# Tuning a minibinder against a DUF1508 protein

The target is a DUF1508 domain-containing protein from Avrilella dinanensis. Its binding site combines β-strands with neighboring loops, including a stretch near the C-terminus, and offers both nonpolar patches and charged side chains.

Target sequence: MATFVITKNAHGKYKLAYHDYKGTAIAVGGALESKEECFLVIDEFKQDFHRADISSLRTPKDQHYFQMQLDEEVIFKSRKFNTLLRMEKALEDFKKNFVPSEVLDFTENIFEPHT

The starting design, a helical minibinder of 81 residues: SRKEWLEDFEQNFSELRKYAIKNGVEEAYEEGYQDYKQAFEKAIDELEADEELDEEEIDIELAIVLNSLIMMMYMKLRAAQ

Predicted structure:
Amino acid sequence: MATFVITKNAHGKYKLAYHDYKGTAIAVGGALESKEECFLVIDEFKQDFHRADISSLRTPKDQHYFQMQLDEEVIFKSRKFNTLLRMEKALEDFKKNFVPSEVLDFTENIFEPHT
Amino acid sequence: SRKEWLEDFEQNFSELRKYAIKNGVEEAYEEGYQDYKQAFEKAIDELEADEELDEEEIDIELAIVLNSLIMMMYMKLRAAQ
């Protein structure tokens, strides 16, 4: 099952990651000021995805990645992919699976799901 | 910086260790910790040595690697239960 994961960095900021069904980290977001803000960002993204701007981008080394924006704010940036096809498959998987995805909190109560 | 990224690694793996102790699988945590730490250190060194990457690109890729390692340890701990 695909999941959103919340972590906390050493500066007390909260980070988001989306993991596919294999557990591979596909995209990251943040930094946010609170755990509650992380849940709100995830919920807003699920509700408003129909109006999200999805960009397909290319690095100088010919790697490919995508990013997703709401109201010109970048919410998620993906890992780099060596081919356009691999990036497009990962984006399709994200689009298909992120709405039913659970949220895992790895800050203080790792196994406690939040839905 | 390398120091800040290693601090992020240790903070998140500290939470994984607490989880492992709580669930009686501290031995499984200890089996994997050094390998995952070495993998992250290698990723930092390789990405920072790449003169064609800017700081933002390095930060995104390290965040991806860190999150993948956190999930790998979590799954290892779940399998040991």
């Amino acid at each position: 099952m695909a999941t959103f994961v919340i972590t906390k960095n050493a500066h007390g900021k909260y980070k988001l990651a989306y993991h596919d069904y294999k557990g591979t980290a596909i995209a990251v977001g943040g930094a946010l000021e609170s755990k509650e803000e992380c849940f709100l960002v995830i919920d807003e993204f699920k509700q408003d995805f129909h109006r999200a701007d999805i960009s397909s981008l290319r690095t100088p080394k010919d790697q490919h990645y995508f990013q997703m924006q709401l109201d010109e704010e970048v919410i998620f940036k993906s890992r780099k992919f060596n081919t356009l096809l691999r990036m497009e498959k990962a984006l399709e998987d994200f689009k298909k699976n992120f709405v039913p995805s659970e949220v895992l909190d790895f800050t203080e109560n790792i196994f406690e799901p939040h839905t | 910086s390398r120091k800040e990224w290693l601090e992020d690694f240790e903070q998140n793996f500290s939470e994984l260790r607490k989880y492992a102790i709580k669930n009686g699988v501290e031995e499984a945590y200890e089996e994997g910790y050094q390998d995952y730490k070495q993998a992250f250190e290698k990723a930092i060194d390789e990405l920072e040595a790449d003169e064609e990457l800017d700081e933002e690109e390095i930060d995104i890729e390290l965040a991806i690697v860190l999150n993948s390692l956190i999930m790998m340890m979590y799954m290892k701990l779940r399998a040991a239960q």

Binder helix 3 lies against the target's strands and adjoining loops, while helix 1 meets target residues K8 to A10 and the C-terminal stretch. Each variant is built on, and compared with, the best design so far, called the parent. All structures and binding effects here are computational predictions, with no experimental measurements behind them.

## 1. I64->Y

Predicted affinity is much lower with I64->Y. In the parent, this helix 3 isoleucine nestles among target A25, A27, V28 and R79. The tyrosine variant cannot be placed reliably on the target, so its contacts are unknown, but a large, rigid ring is probably too much for the space. The starting design remains the parent.

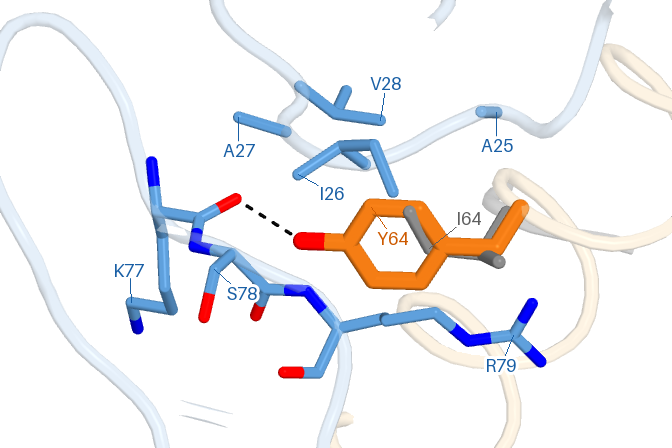
I64->Y near target A25, A27, V28 and R79, with the old side chain gray, the new one orange and target residues blue. Each close-up shows one of several predicted models, with close polar atoms joined by dashes; the description keeps to bonds found in a majority of the models.

## 2. M71->S

M71->S sends computed binding sharply down. Methionine reaches from helix 3 to target H19, G23 and F106, whereas serine offers only a hydrogen bond to the G23 backbone. Binder E61 also loses its packing and backbone hydrogen bond with target K80. A small polar group seems a poor exchange for broad nonpolar contact, and methionine stays.

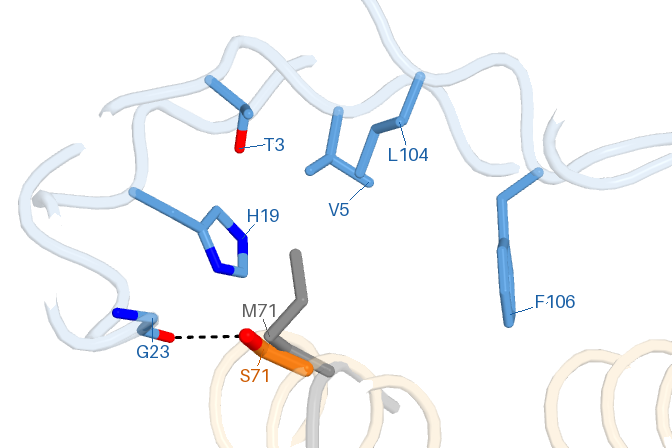
M71->S with target H19, G23 and F106.

## 3. N12->Q

The N12->Q variant is inferior by the score. Both amides hydrogen-bond from helix 1 to the backbone of target K8. Glutamine additionally rests against target T7, and binder M75 gains contact with target K22. These gains do not explain the decline, although the longer side chain may cost more to hold still. The parent keeps asparagine.

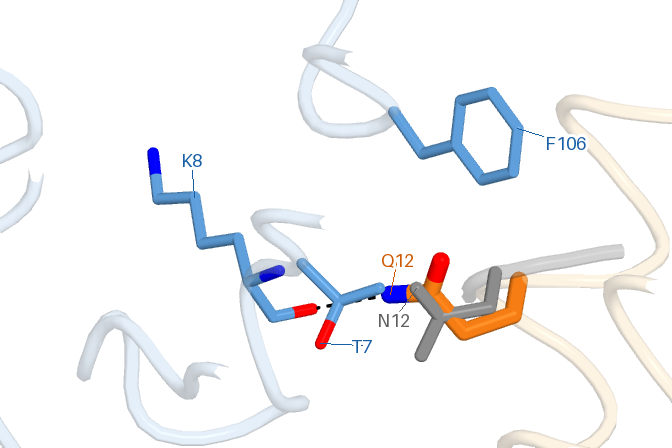
N12->Q beside target T7 and K8.

## 4. E56->A and I70->S

Together, E56->A and I70->S give far lower predicted affinity and are discarded. Both lie in helix 3. Alanine gives up the salt bridge to target K77. Serine still touches target F106, but offers its ring much less nonpolar surface than isoleucine does. Binder N12, E61 and A63 also lose contacts, and the damage cannot be assigned to either substitution alone.

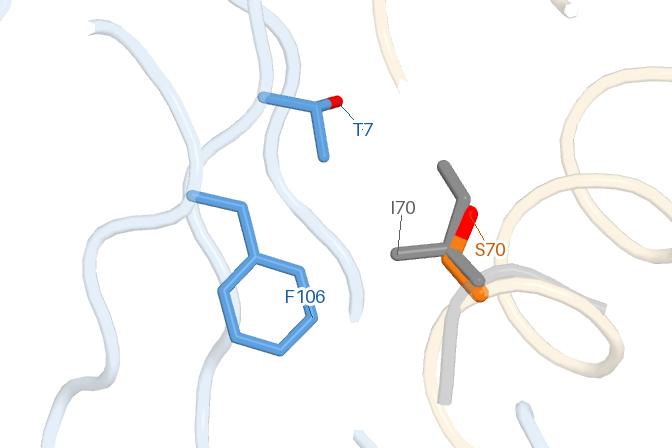
I70->S near target T7 and F106.

## 5. E7->Y and D50->E

Computed binding goes down with E7->Y and D50->E, so neither is kept. In helix 1, tyrosine leans on target A10, which glutamate only grazes. At loop position 50, the longer acid preserves the salt bridge to target K61. Elsewhere, binder E52 leaves target K61, E56 loses its bridge to target K77, and E61 loses its hydrogen bond to the target K80 backbone. Which change matters is unresolved.

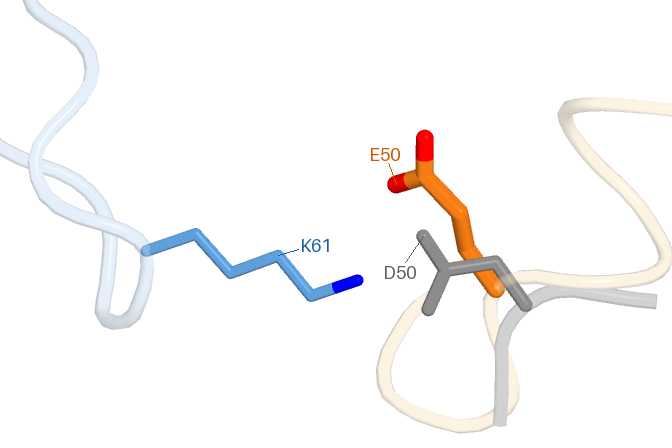
D50->E beside target K61.

## 6. E15->A and E57->T

Pairing E15->A with E57->T leaves predicted affinity about level. Position 15 in helix 1 exchanges contact with target T107 for contact with I110. In helix 3, E57 has no consistent partner, and threonine merely brushes target K80. Neither negative charge appears essential, but the parent stands.

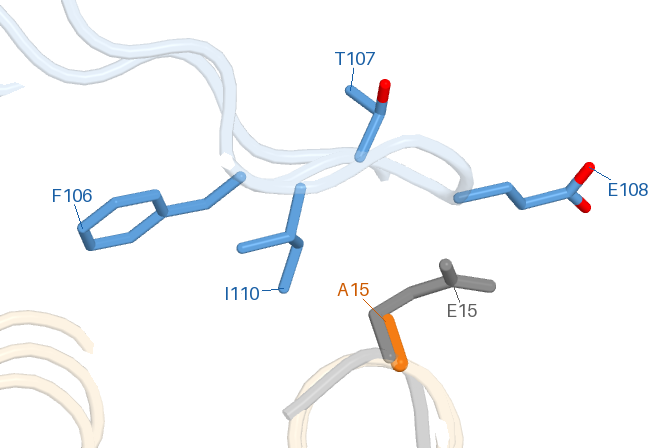
E15->A near target T107 and I110.

## 7. E4->K and E61->Q

With E4->K and E61->Q, the design is inferior by the score, and both are dropped. Position 4 in helix 1 hardly reaches target H11 with either charge. In helix 3, glutamine still lies against target K80 but lacks glutamate's salt bridge and backbone hydrogen bond. Losing that charge pairing is a plausible cause, though the substitutions are not tested separately.

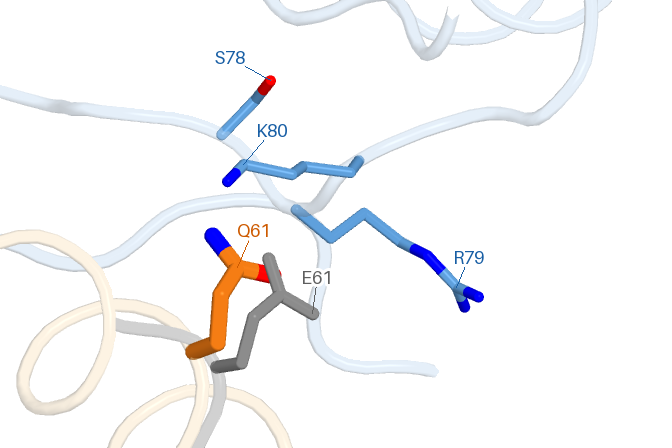
E61->Q with target R79 and K80.

## 8. E7->S

Computed binding holds roughly steady with E7->S, which is not adopted. Serine, like glutamate, only skims target A10, and binder E15 picks up target I110. Notice that binder E52, E56 and E61 lose the same contacts as in variant 5. Those losses are tolerated here, so they are a weak explanation for that earlier decline.

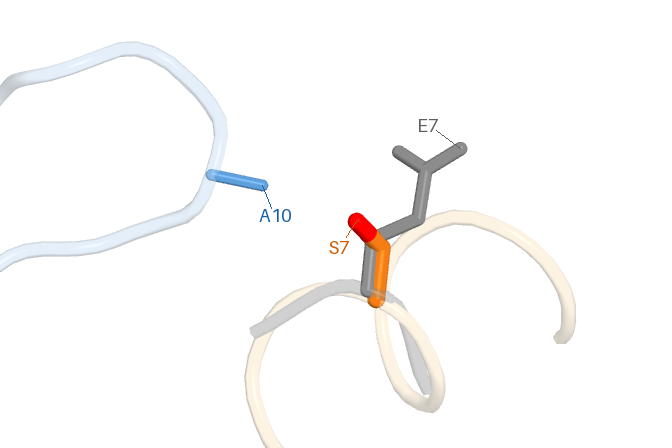
E7->S next to target A10.

## 9. M71->I and M75->I

Predicted affinity is far lower for M71->I with M75->I, leaving the parent in place. In helix 3, I71 retains target H19 and F106 and adds V5, but loses G23. I75 gives up a faint contact with target K22. Alongside variant 2, this suggests that position 71 benefits from methionine's flexible reach, beyond simply being nonpolar. However, position 75 may contribute, and two β-branched residues could also strain the helix.

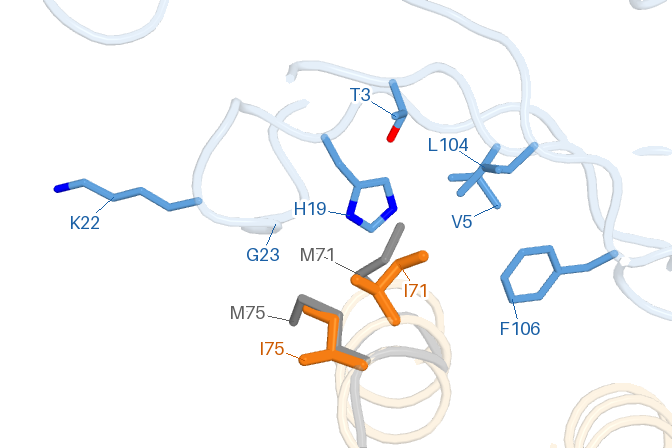
M71->I and M75->I near target V5, H19, K22, G23 and F106.

## 10. A63->D and S68->D

Computed binding goes up with A63->D and S68->D, and this variant becomes the parent. Both sit in helix 3. D63 keeps alanine's contact with target V28 and adds a salt bridge to target K15. Where S68 only grazes target H19 and A25, D68 hydrogen-bonds to the A25 backbone and pairs with R79.

Each acid thus finds a positive partner. This apparently outweighs the loss of binder E56's salt bridge, E61's backbone hydrogen bond and I64's contact with target A25, though the credit belongs to the pair.

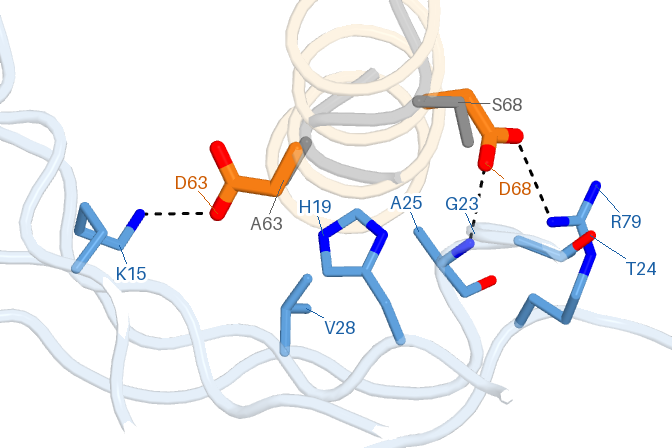
A63->D and S68->D with target K15, A25, V28 and R79.

## 11. I64->L

I64->L is about equal to the new parent by the score. Leucine keeps isoleucine's contacts with target A27, V28 and R79 and restores the one with A25. Taken with the tyrosine variant, this suggests room for a medium aliphatic side chain, with some freedom in its branching. Isoleucine is retained.

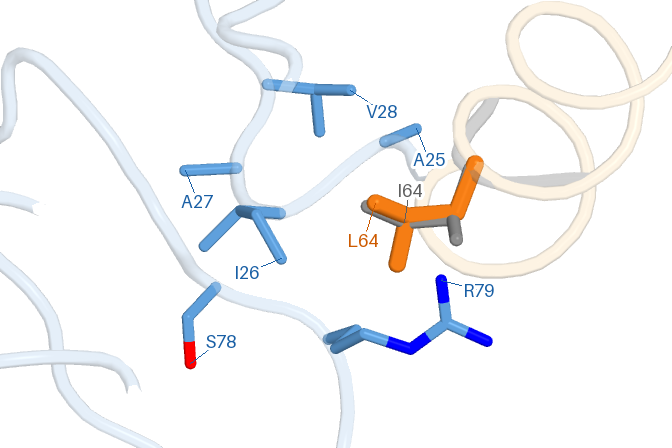
I64->L among target A25, A27, V28 and R79.

## 12. D8->N

Predicted affinity changes little with D8->N, so aspartate stays. From helix 1, both residues lie against target N9 and hydrogen-bond to the A10 backbone. Binder E56 also regains its bridge to target K77. A backbone hydrogen bond needs no formal charge, which probably explains why the similarly shaped amide serves equally well.

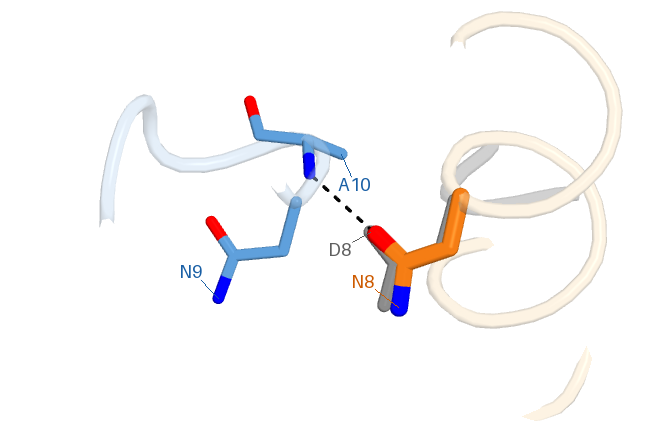
D8->N beside target N9 and A10.

## 13. D68->P

D68->P is far inferior by the score and is set aside. Proline touches target A25 but makes neither aspartate's backbone hydrogen bond nor its salt bridge to target R79. Binder M71 also slips off target G23. Because proline lacks a backbone NH and can kink helix 3, the drop may reflect distortion as well as lost polar contacts.

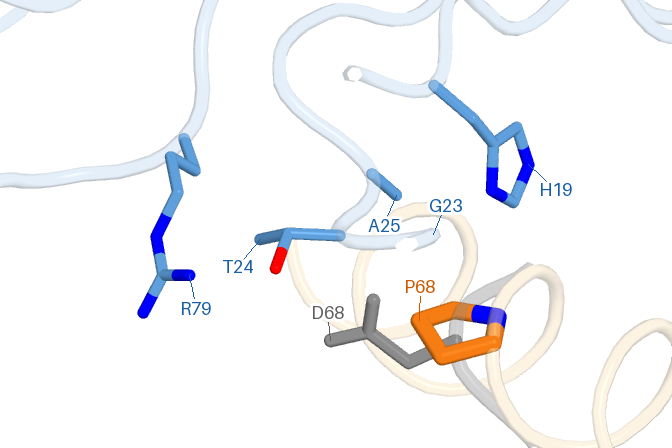
D68->P near target G23, A25 and R79.

## 14. Q11->I

With Q11->I, computed binding is essentially unchanged. This helix 1 glutamine hydrogen-bonds to the target backbone in the starting design, but in the current parent it only brushes target K8, N9 and A10. Isoleucine settles against A10, apparently too small a contact to matter, and is not carried forward.

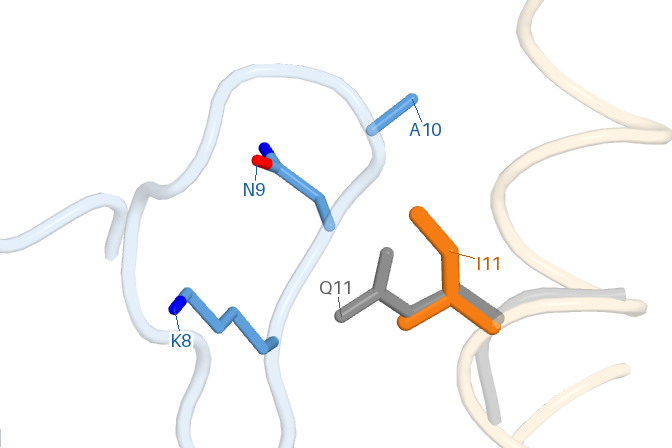
Q11->I with target K8, N9 and A10.

## 15. D50->N and I60->V

The combination of D50->N and I60->V has about the same predicted affinity as the parent, which is retained. Neutralizing loop position 50 reduces the salt bridge with target K61 to a glancing contact. In helix 3, the smaller valine still rests on target K77. Neither the bridge nor isoleucine's extra carbon seems crucial.

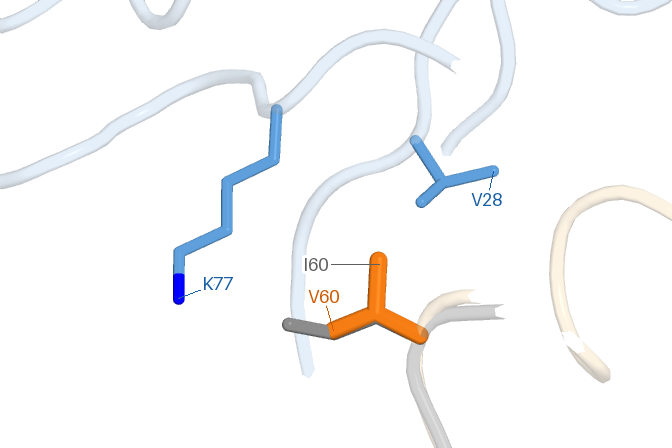
I60->V near target V28 and K77.

## 16. E15->V

Predicted affinity is higher with E15->V, making this variant the parent. Glutamate touches target T107 and hydrogen-bonds to the N109 backbone, while valine sits against E108 and N109. Binder K18 gains a hydrogen bond to the target E108 backbone, and binder Y74 gains contact with target I110.

Removing an acid near target E108 may help, but alanine here gave no gain in variant 6, albeit with another substitution and an earlier parent. Valine's branched shape may therefore help seat this loop against helix 1.

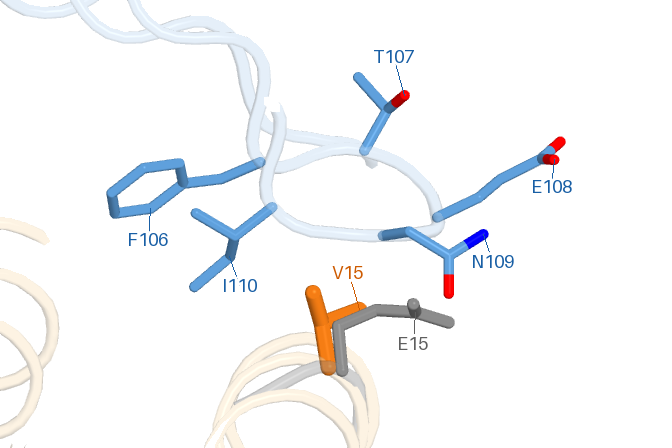
E15->V alongside target T107, E108, N109 and I110.

## 17. Y19->F

Y19->F ties with the parent, or nearly so, by the score. The helix 1 ring still lies against target I110, while removing the hydroxyl eliminates a hydrogen bond to target E112. That bond seems to add little, perhaps because water can substitute for it. Tyrosine remains.

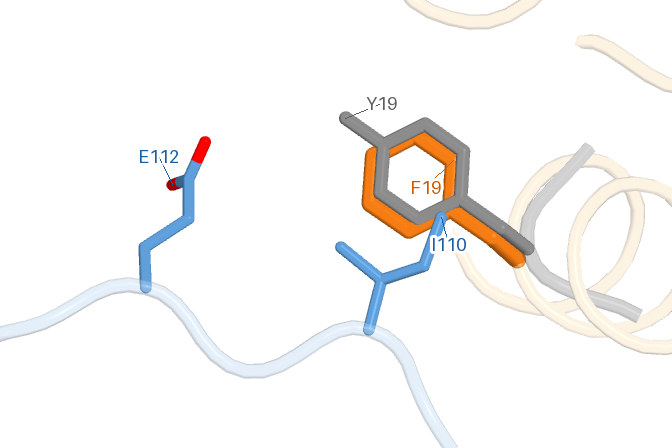
Y19->F with target I110 and E112.

## 18. D8->V

Computed binding goes down with D8->V, and the substitution is dropped. Valine touches target N9 and A10 but cannot reproduce the hydrogen bond to the A10 backbone. Farther along helix 1, V15 shifts from target E108 and N109 to T107, and binder K18 loses its hydrogen bond. Since asparagine is tolerated at position 8, hydrogen bonding probably matters more than charge.

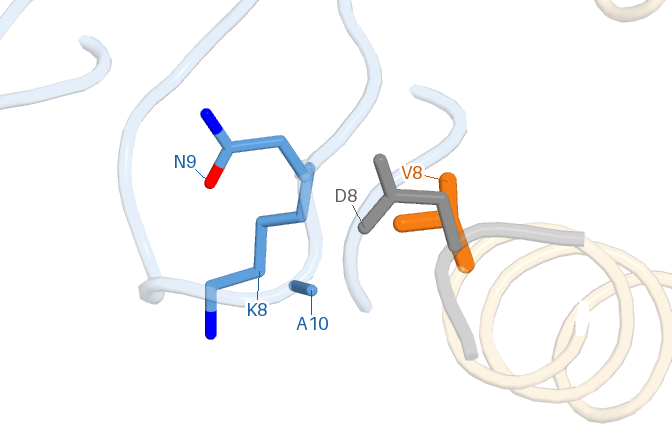
D8->V near target K8, N9 and A10.

## 19. L16->M and D63->Q

L16->M with D63->Q leaves predicted affinity much the same, and the parent is kept. In helix 1, methionine reaches target F106, where leucine only grazes I110. In helix 3, glutamine contacts target K15 and V28 without the salt bridge. Several binder contacts along the target's C-terminal stretch also rearrange. Either the bridge is dispensable or new packing compensates for it.

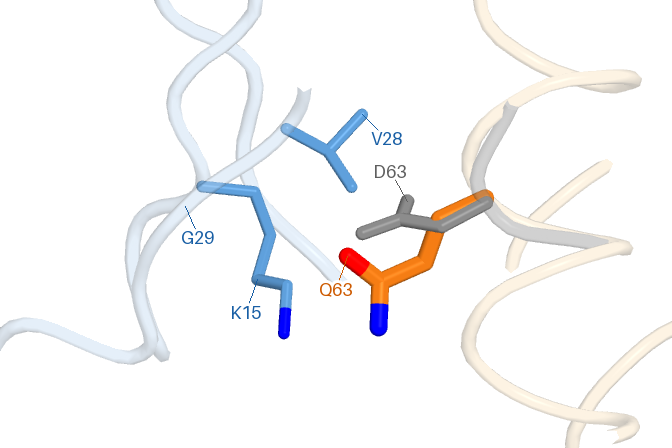
D63->Q beside target K15 and V28.

## What this target wants from a binder

The best design is variant 16, which carries E15->V, A63->D and S68->D and is far superior to the starting design by the score. Its interface is predicted with confidence.

Final sequence: SRKEWLEDFEQNFSVLRKYAIKNGVEEAYEEGYQDYKQAFEKAIDELEADEELDEEEIDIELDIVLNDLIMMMYMKLRAAQ

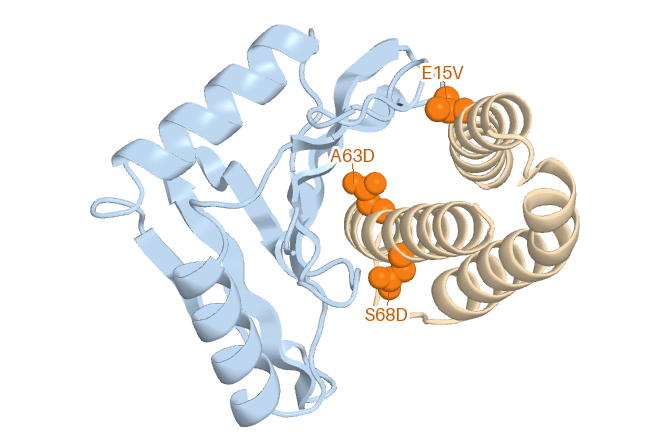
The final complex, with the target pale blue, the binder pale orange and side chains that differ from the start as orange spheres.

Along binder helix 3, the predictions favor isoleucine or leucine at 64 against target A27 and V28, and methionine at 71 against target H19 and G23. Around these, they favor acids facing positive charges: binder D68 with target R79, D63 with target K15 and E61 with target K80. The evidence for these acids, and for a nonpolar residue at 70 against target F106, comes largely from paired substitutions, and the charge at 63 may be replaceable.

On helix 1, the predictions favor aspartate or asparagine at 8 and asparagine at 12, both bonding to the target backbone. Valine suits position 15 beside target E108 and N109, and either tyrosine or phenylalanine suits 19 against target I110. Binder positions 7 and 11 appear more forgiving.

The predictions argue against a bulky ring at 64, proline at 68, a small polar residue at 71, a longer amide at 12 and losing the hydrogen bond at 8.